A tryptophan, set in a strand beside a cysteine and a leucine and flanked by polar loops, was the most distinctive residue of the site studied here. The target was a Hedgehog/Intein (Hint) domain-containing protein from Alphaproteobacteria, possibly represented by just one of its domains, and the binder was a helical miniprotein of 66 residues. All structures and outcomes came from a predictive model, so real binding may differ.

Target sequence: METVLTFSIGGLPPFSARGCVQTLKPVQLGKMVRTINGTLLHLGPKALKYKSVIEAKDKSVLAVDRFSPGAQVRVGCIQRLWEKLEGIDNHQLSRLDVPGSVCVLDNEQKLIPFSQSGKHITLASNQDLSADKEYFVTYRPYLDMRITDFSLKTKEWSMETEWMLHLDEI

Starting binder sequence: SYKARIMQIAADAKAELLAKMEAKGKSQAEIDLYEELIQGMADHFDAYGLSPKKLERLNRKMIRNA

Computed backbone of the complex, before any changes:
């Protein structure tokens, strides 16, 4: 089964990333420091950014001539984001979605009909809007990332290639 | 470990989901969607360090609705 992972550069050769594993970890930007009077301050932007590790073991190598440390790439992720809808039925996705990946679930894990225009998510007009209903959107994001490390390992016994990418969101 | 527990909860839920949906004659496309959602939620819980017990409850709800 071919992967749903996509890169904006180099592409994915057949049999290079089947069953790959992606981790996606949020990182709070900025630092927490204490002043000389003991007050805790948050320095820098408040928005979350993501770090990712992507690894696979497959028959062929990733098209790696473009994947050097420092390179920028847009990643169509495997791992999903989950966002609570703020203000009942008016939500903007925090990242651009991979087409067709968006689903909405309620707090009972029921799939909920929705419409989408760009990053804007609107629930169907007949949804329960009572205060005890919660709605969540999930989607596979596009992330603009910078490669921080790439490694490649070829196993002499299996003729398989292993690779790992470390990426930081720009 | 925490990550191992989260991933085992997802694997157990996927197995139960598959058994239920196959017994109901659901399409492979529907089964694949629900398995993807179960895995995606587990990945989210792992990334944010969220409660394994809450993940189990949410999985039971999803399986019930499938």

The binder's second helix lay across the target's Trp82 and reached Pro26, Gln79, Arg80, Cys103 and Leu111, while its third helix met Leu105, Glu108 and Gln109. Each candidate was made from, and compared with, the best design so far, termed the reference. Substitutions always refer to the binder, and the residues they touched belong to the target.

The first candidate combined His44→Trp, Ala47→Tyr and Asn65→Lys. His44 had rested on the target's Trp82, Ala47 had grazed Leu24, Lys25 and Gln79, and Asn65 had formed a hydrogen bond with the backbone of Glu108. The candidate ranked far lower, and no reliable pose emerged. Two enlarged side chains on neighboring turns may have crowded the interface, although their effect could not be separated from the change at position 65.

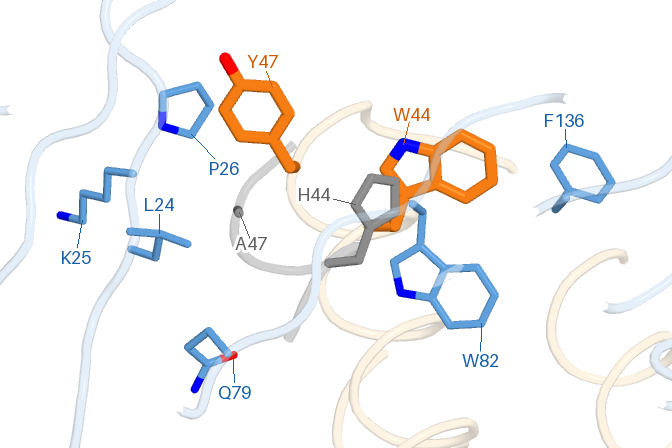
His44→Trp and Ala47→Tyr near Leu24, Lys25, Gln79 and Trp82, with old side chains gray, new ones orange and target residues blue. Dashes in these pictures mark polar contacts in a single prediction; some don't hold up in repeat predictions, and the text doesn't count them.

His44→Phe came next, with Arg64→Tyr and Asn65→Tyr. Arg64, on the third helix, had no steady partner, whereas His44 and Asn65 engaged Trp82 and Glu108. The modelled interface deteriorated sharply, leaving the binder's position uncertain. Phenylalanine is aromatic like histidine but cannot form side-chain hydrogen bonds, and tyrosine is much longer than asparagine, so either difference could have mattered.

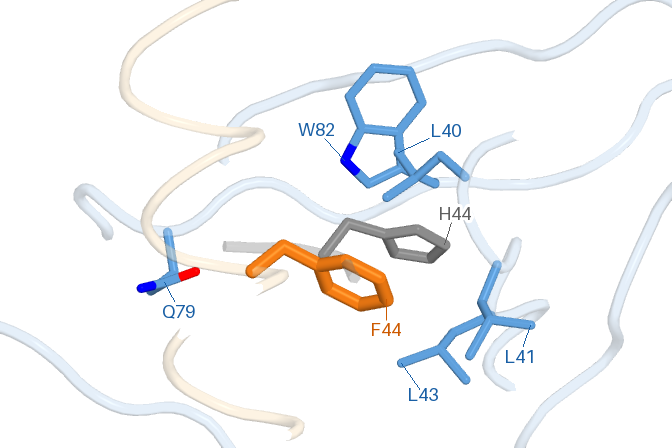
His44→Phe beside the target's Gln79 and Trp82.

Asp43→Ser, Leu58→Phe and Arg64→Gln altered the residues lying against the target's Gln79 and Gln109, together with the unengaged arginine. Predicted affinity decreased. Ser43 made a hydrogen bond to Gln79, Phe58 reached Trp82 and Leu105 as well as Gln109, and Gln64 remained free. The binder's Asn65 gained a bond to the Gln109 backbone, but its Met62 lost Leu105. The phenyl ring may partly have displaced existing packing, though the contacts did not clearly explain the decline.

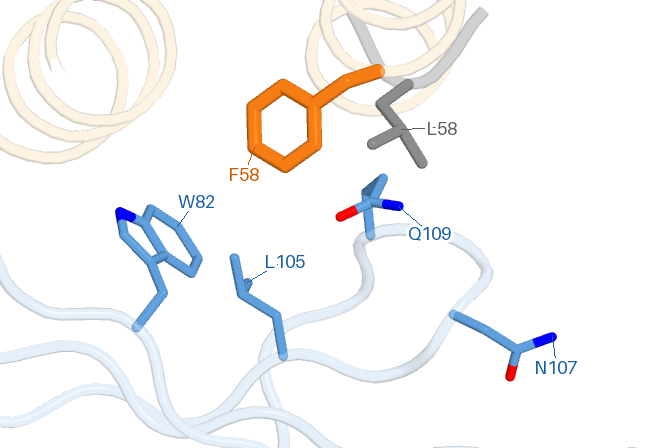
Leu58→Phe with the target's Trp82, Leu105 and Gln109.

Leu58→Gln was then tested alone, placing an amide where leucine had leaned against the target's Gln109. It was computed to be strongly unfavorable, and the model could not place the binder with confidence. In this setting, the nonpolar surface of the leucine may have helped to seat the third helix.

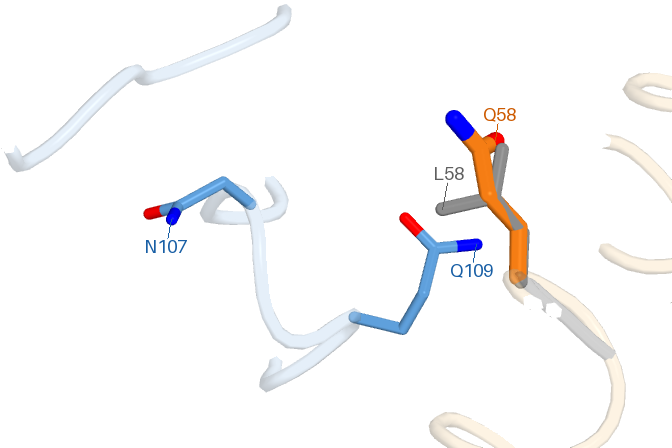
Leu58→Gln, overlaid on the reference pose, near the target's Asn107 and Gln109.

Another candidate joined Glu36→Arg, Tyr48→Ile and Leu58→Phe. Glu36 had formed a salt bridge with the target's Arg80, Tyr48 had covered Pro26, and Leu58 had met Gln109. The set was predicted to weaken binding greatly and gave no dependable pose. Turning a salt bridge into a pair of like charges was a plausible cause, but it was not isolated.

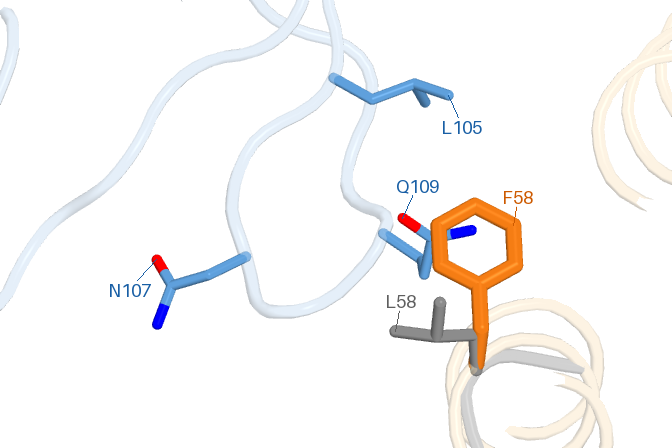
Leu58→Phe, overlaid on the reference pose, with the target's Leu105, Asn107 and Gln109.

Glu36→Gln, Leu37→Tyr and Tyr48→Phe all fell on the second helix, at residues that had contacted Arg80, Cys103 and Pro26, respectively. This candidate also ranked far below the reference, without a settled binding mode. Neutralizing the glutamate removed its charge attraction to Arg80, and tyrosine may have been too large for the space beside Cys103.

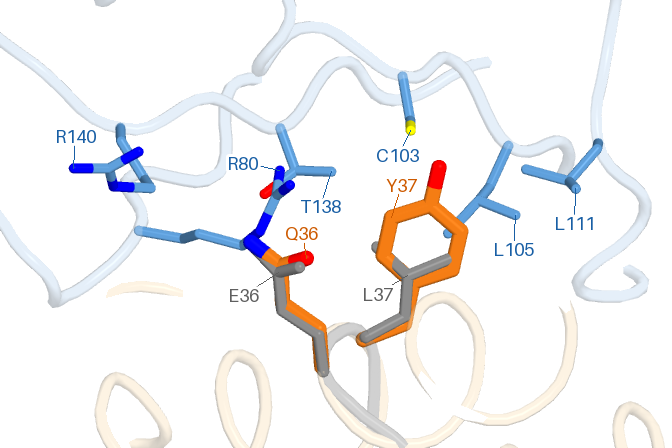
Leu37→Tyr and Glu36→Gln, overlaid on the reference pose, near the target's Arg80, Cys103 and Leu105.

In Met41→Tyr, Met62→His and Arg64→Lys, two interface methionines changed along with the free arginine. Met41 had lain on the target's Trp82, and Met62 on Leu105 and Gln109. Predicted affinity fell steeply, and the pose was unresolved. Methionine can bend to fit a hydrophobic surface, which the stiffer, more polar rings perhaps could not.

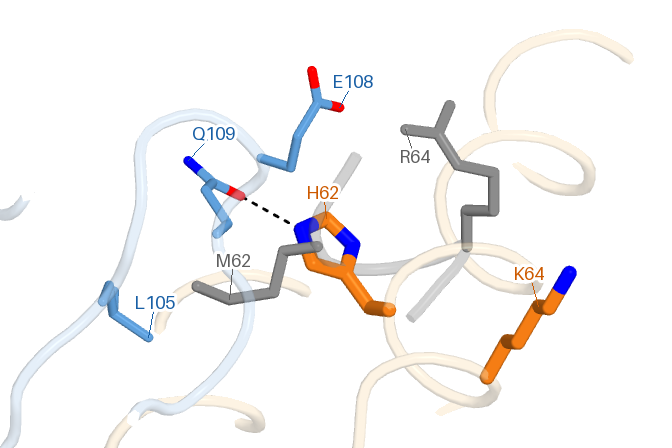
Met62→His and Arg64→Lys beside the target's Leu105, Glu108 and Gln109.

Glu36→Met, Leu37→Val and Ala47→Leu replaced the partners of Arg80 and Cys103 and the small residue near Leu24, Lys25 and Gln79. The combination was computed to be highly unfavorable, with no trustworthy placement. All the new side chains were hydrophobic, but that seemed a poor exchange for a salt bridge and the longer reach of Leu37.

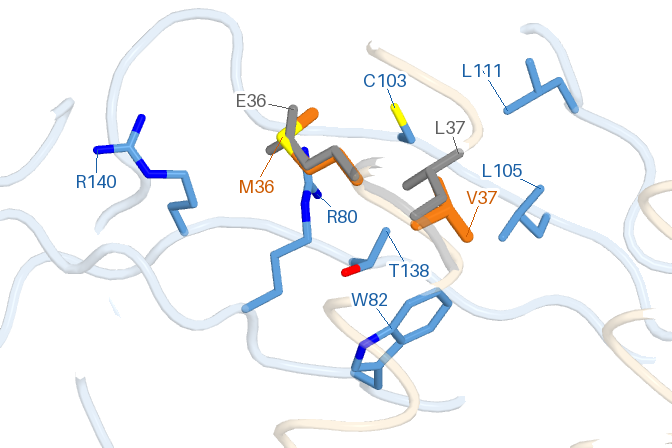
Leu37→Val and Glu36→Met, overlaid on the reference pose, near the target's Arg80, Trp82 and Cys103.

Ala47→Gly removed only a methyl group, which had lightly touched the target's Leu24, Lys25 and Gln79. The modelled interface deteriorated severely, and the binder no longer docked convincingly. Such light contacts hardly explained the result. Glycine tends to destabilize helices and may have loosened this end of the second helix.

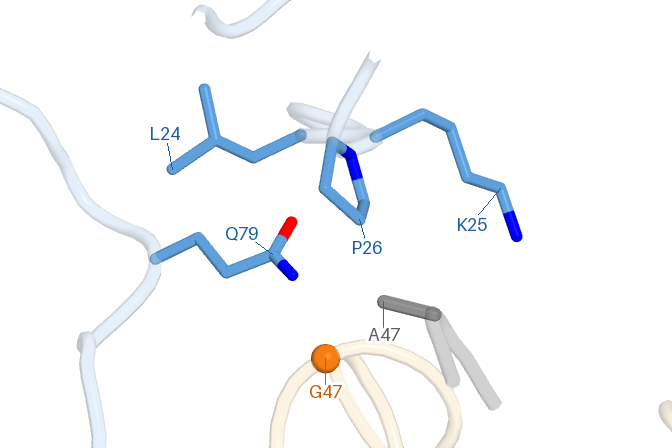
Ala47→Gly, overlaid on the reference pose, with the target's Leu24, Lys25, Pro26 and Gln79.

Leu37→Asp put a short, charged side chain in place of the leucine resting on the target's Cys103. It was predicted to weaken binding drastically, and no reliable complex formed in the model. With Leu105 and Leu111 of the target also nearby, a carboxylate here would probably have shed water and sacrificed hydrophobic packing for little return.

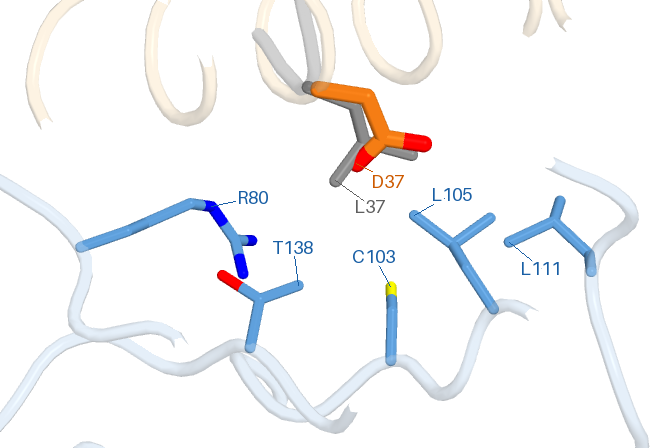
Leu37→Asp, overlaid on the reference pose, among the target's Arg80, Cys103, Leu105 and Leu111.

Leu33→Tyr, Gly40→Leu and Tyr48→Met were introduced together. Leu33 had skimmed Cys103 and Leu111, Gly40 had just reached Arg80 and Trp82, and Tyr48 had lain over Pro26. The candidate ranked much lower and lacked a credible pose. Faint contacts need not imply spare room, and the larger residues at 33 and 40 may have held the helix off the target.

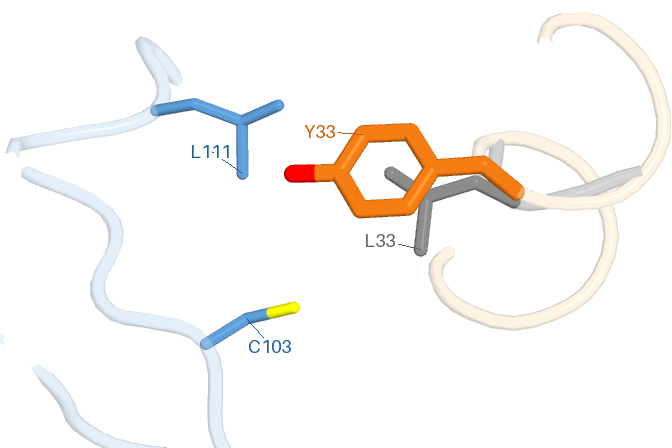
Leu33→Tyr, overlaid on the reference pose, next to the target's Cys103 and Leu111.

Gly40→Val changed only the glycine that faced the target's Arg80 and Trp82 with minimal contact. A large decrease in predicted affinity followed, and the binder's placement became uncertain. Valine branches close to the backbone, so it probably did not fit where the helix passed near Trp82.

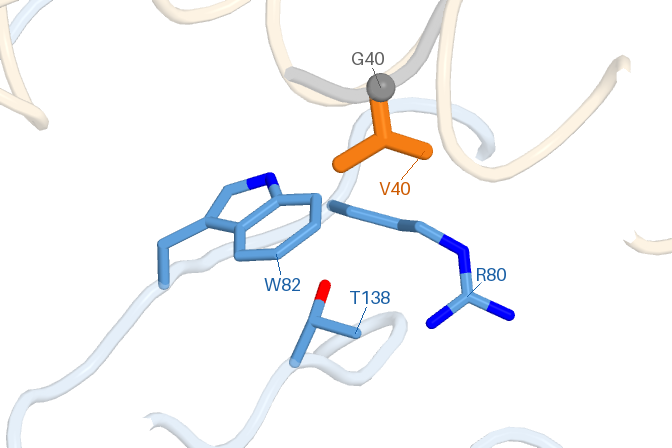
Gly40→Val, overlaid on the reference pose, facing the target's Arg80, Trp82 and Thr138.

Gly40→Tyr was combined with Asp46→Asn and Tyr48→Leu, altering the same glycine, an aspartate without a steady partner, and the residue on Pro26. The modelled interface deteriorated greatly. The binder shifted, and none of the new side chains held a consistent contact. Its Glu30 now met Leu111 and its Leu33 met Arg80 and Trp82, while Leu37, Met41 and Asp43 left Cys103, Trp82 and Gln79. Bulk at position 40 may have forced this move.

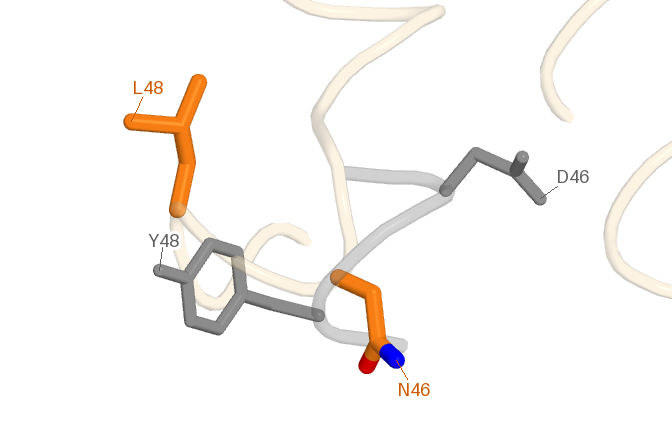
Tyr48→Leu and Asp46→Asn, with the old binder overlaid on the new pose and no target residue near enough to be drawn.

Leu33→Ile, Leu37→Ile and His44→Tyr concerned the two leucines near the target's Cys103 and the histidine on Trp82. These substitutions were computed to be very unfavorable, and the model found no convincing arrangement. Isoleucine is as hydrophobic as leucine but branches earlier, so shape may have mattered, although the larger ring at 44 could equally have been responsible.

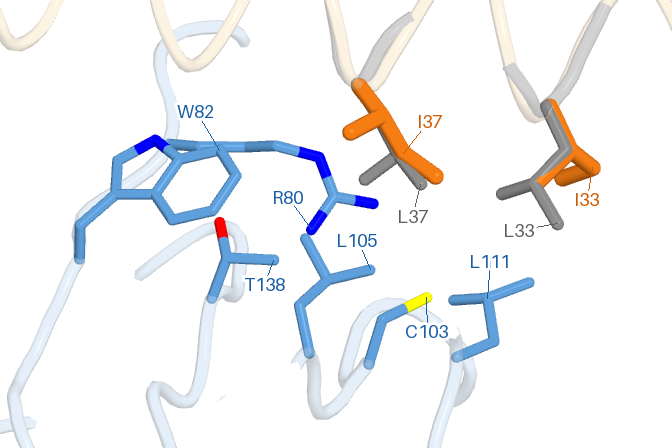
Leu37→Ile and Leu33→Ile, overlaid on the reference pose, near the target's Cys103, Leu105 and Leu111.

Gly40→Ser placed a hydroxymethyl group at the position that had grazed the target's Arg80 and Trp82. The modelled interface improved, and this candidate became the reference. Ser40 nestled against Arg80 and formed a hydrogen bond with Trp82. As the pose shifted, the binder's Leu37 gained contact with both residues and its Asp43 made a hydrogen bond to Gln79, although Met62 left Leu105. Serine was apparently small enough to fit while offering a polar group that glycine and valine lacked.

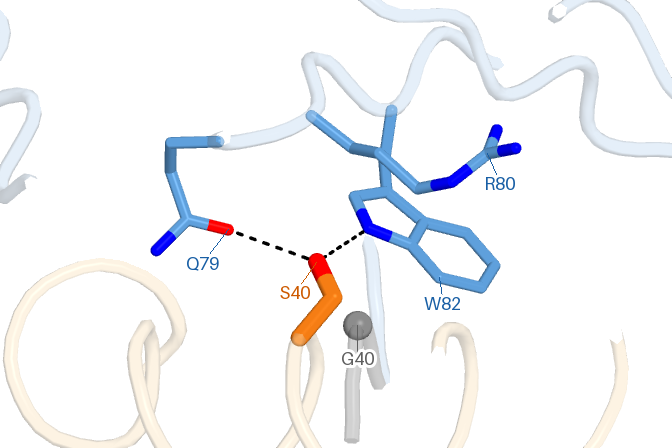
Gly40→Ser with the target's Gln79, Arg80 and Trp82.

Leu58→Gln was revisited with Ser40 in place, again replacing the leucine against the target's Gln109. The candidate ranked lower than the new reference. This time a pose was retained, and Gln58 formed a hydrogen bond with Gln109. That bond seemingly did not repay the lost nonpolar packing, perhaps because both amides could bond to water instead.

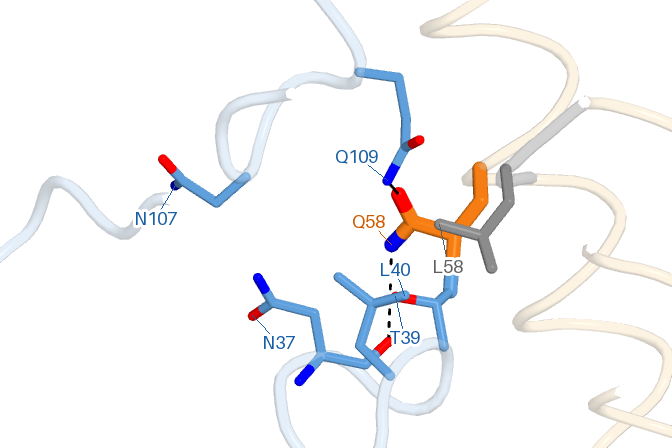
Leu58→Gln near the target's Thr39, Leu40, Asn107 and Gln109.

Tyr48→Met was also made on the Ser40 reference, in which the tyrosine lay against the target's Leu43 and Trp82 and was hydrogen-bonded to the Trp82 backbone. Predicted affinity decreased. The pose moved, Met48 settled on Pro26, and the binder's Met62 regained Leu105. Methionine had neither the ring nor the hydroxyl of tyrosine, which probably accounted for the loss.

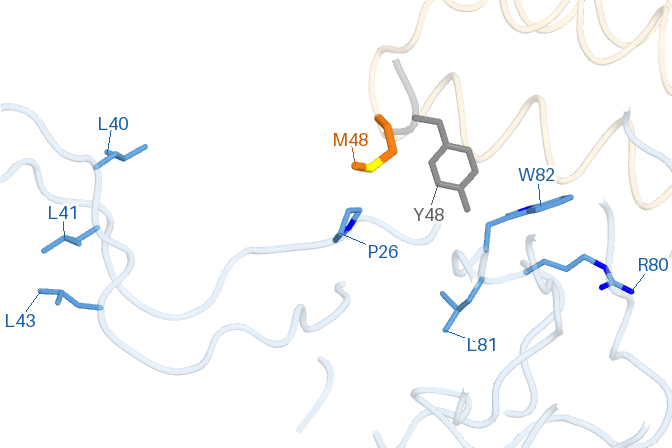
Tyr48→Met with the target's Pro26, Leu43 and Trp82.

Tyr34→Arg, Lys54→Glu and Leu58→Gln were then combined on the same reference. Tyr34 had rested on the target's Leu111, Lys54 had brushed Gly38 and Leu40, and Leu58 had met Gln109. Together they were predicted to strengthen binding, and all were carried forward. In a shifted pose, Arg34 kept the Leu111 contact and added a hydrogen bond to the Gln109 backbone, Gln58 bonded to Gln109, and Glu54 had no steady partner. Since Gln58 alone had been unfavorable, the gain presumably depended on Arg34, Glu54 or both. Arginine plausibly suited its site by pairing a nonpolar stem with a hydrogen-bonding tip, but its share was not isolated.

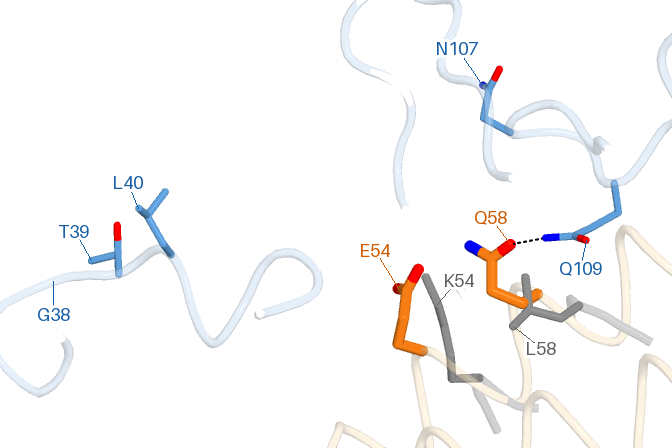
Leu58→Gln and Lys54→Glu near the target's Gly38, Leu40 and Gln109.

This candidate was the best overall. It carried Tyr34→Arg, Gly40→Ser, Lys54→Glu and Leu58→Gln, had a confidently predicted interface, and ranked far higher than the starting design.

Final binder sequence: SYKARIMQIAADAKAELLAKMEAKGKSQAEIDLREELIQSMADHFDAYGLSPKELERQNRKMIRNA

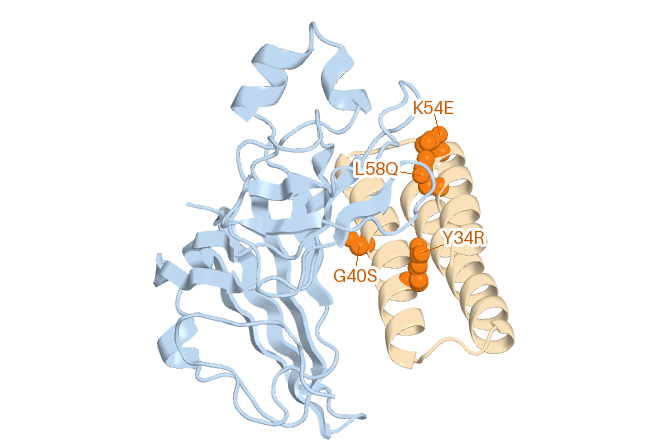
The final complex, with the target pale blue, the binder pale orange and the side chains that differ from the start as orange spheres.

The predictions favored a second helix fitted closely around the target's Trp82, with a small hydrogen-bonding serine at binder position 40 and a hydrophobic leucine at 37 spanning Arg80, Trp82 and Leu105. Alanine was preferred to glycine at 47, and tyrosine to methionine at 48, which returned to Pro26 in the final model. The binder also kept Met41 and His44 on Trp82, Leu33 on Cys103, an acidic Glu36 opposite Arg80 and Asp43 bonded to Gln79, although these positions were varied only in combinations.

Along the target's loop from Asn107 to Leu111, the final model favored mostly polar partners. The binder's Arg34, Lys61 and Asn65 bonded to the loop backbone, its Lys61 and Arg64 formed salt bridges with Glu108, and its Gln58 and Met62 met Gln109. The predictions argued against valine at 40, aspartate at 37 and glutamine at 58 without its accompanying substitutions. More tentatively, they disfavored larger residues at 40, other aromatic rings at 44 and loss of the negative charge at 36.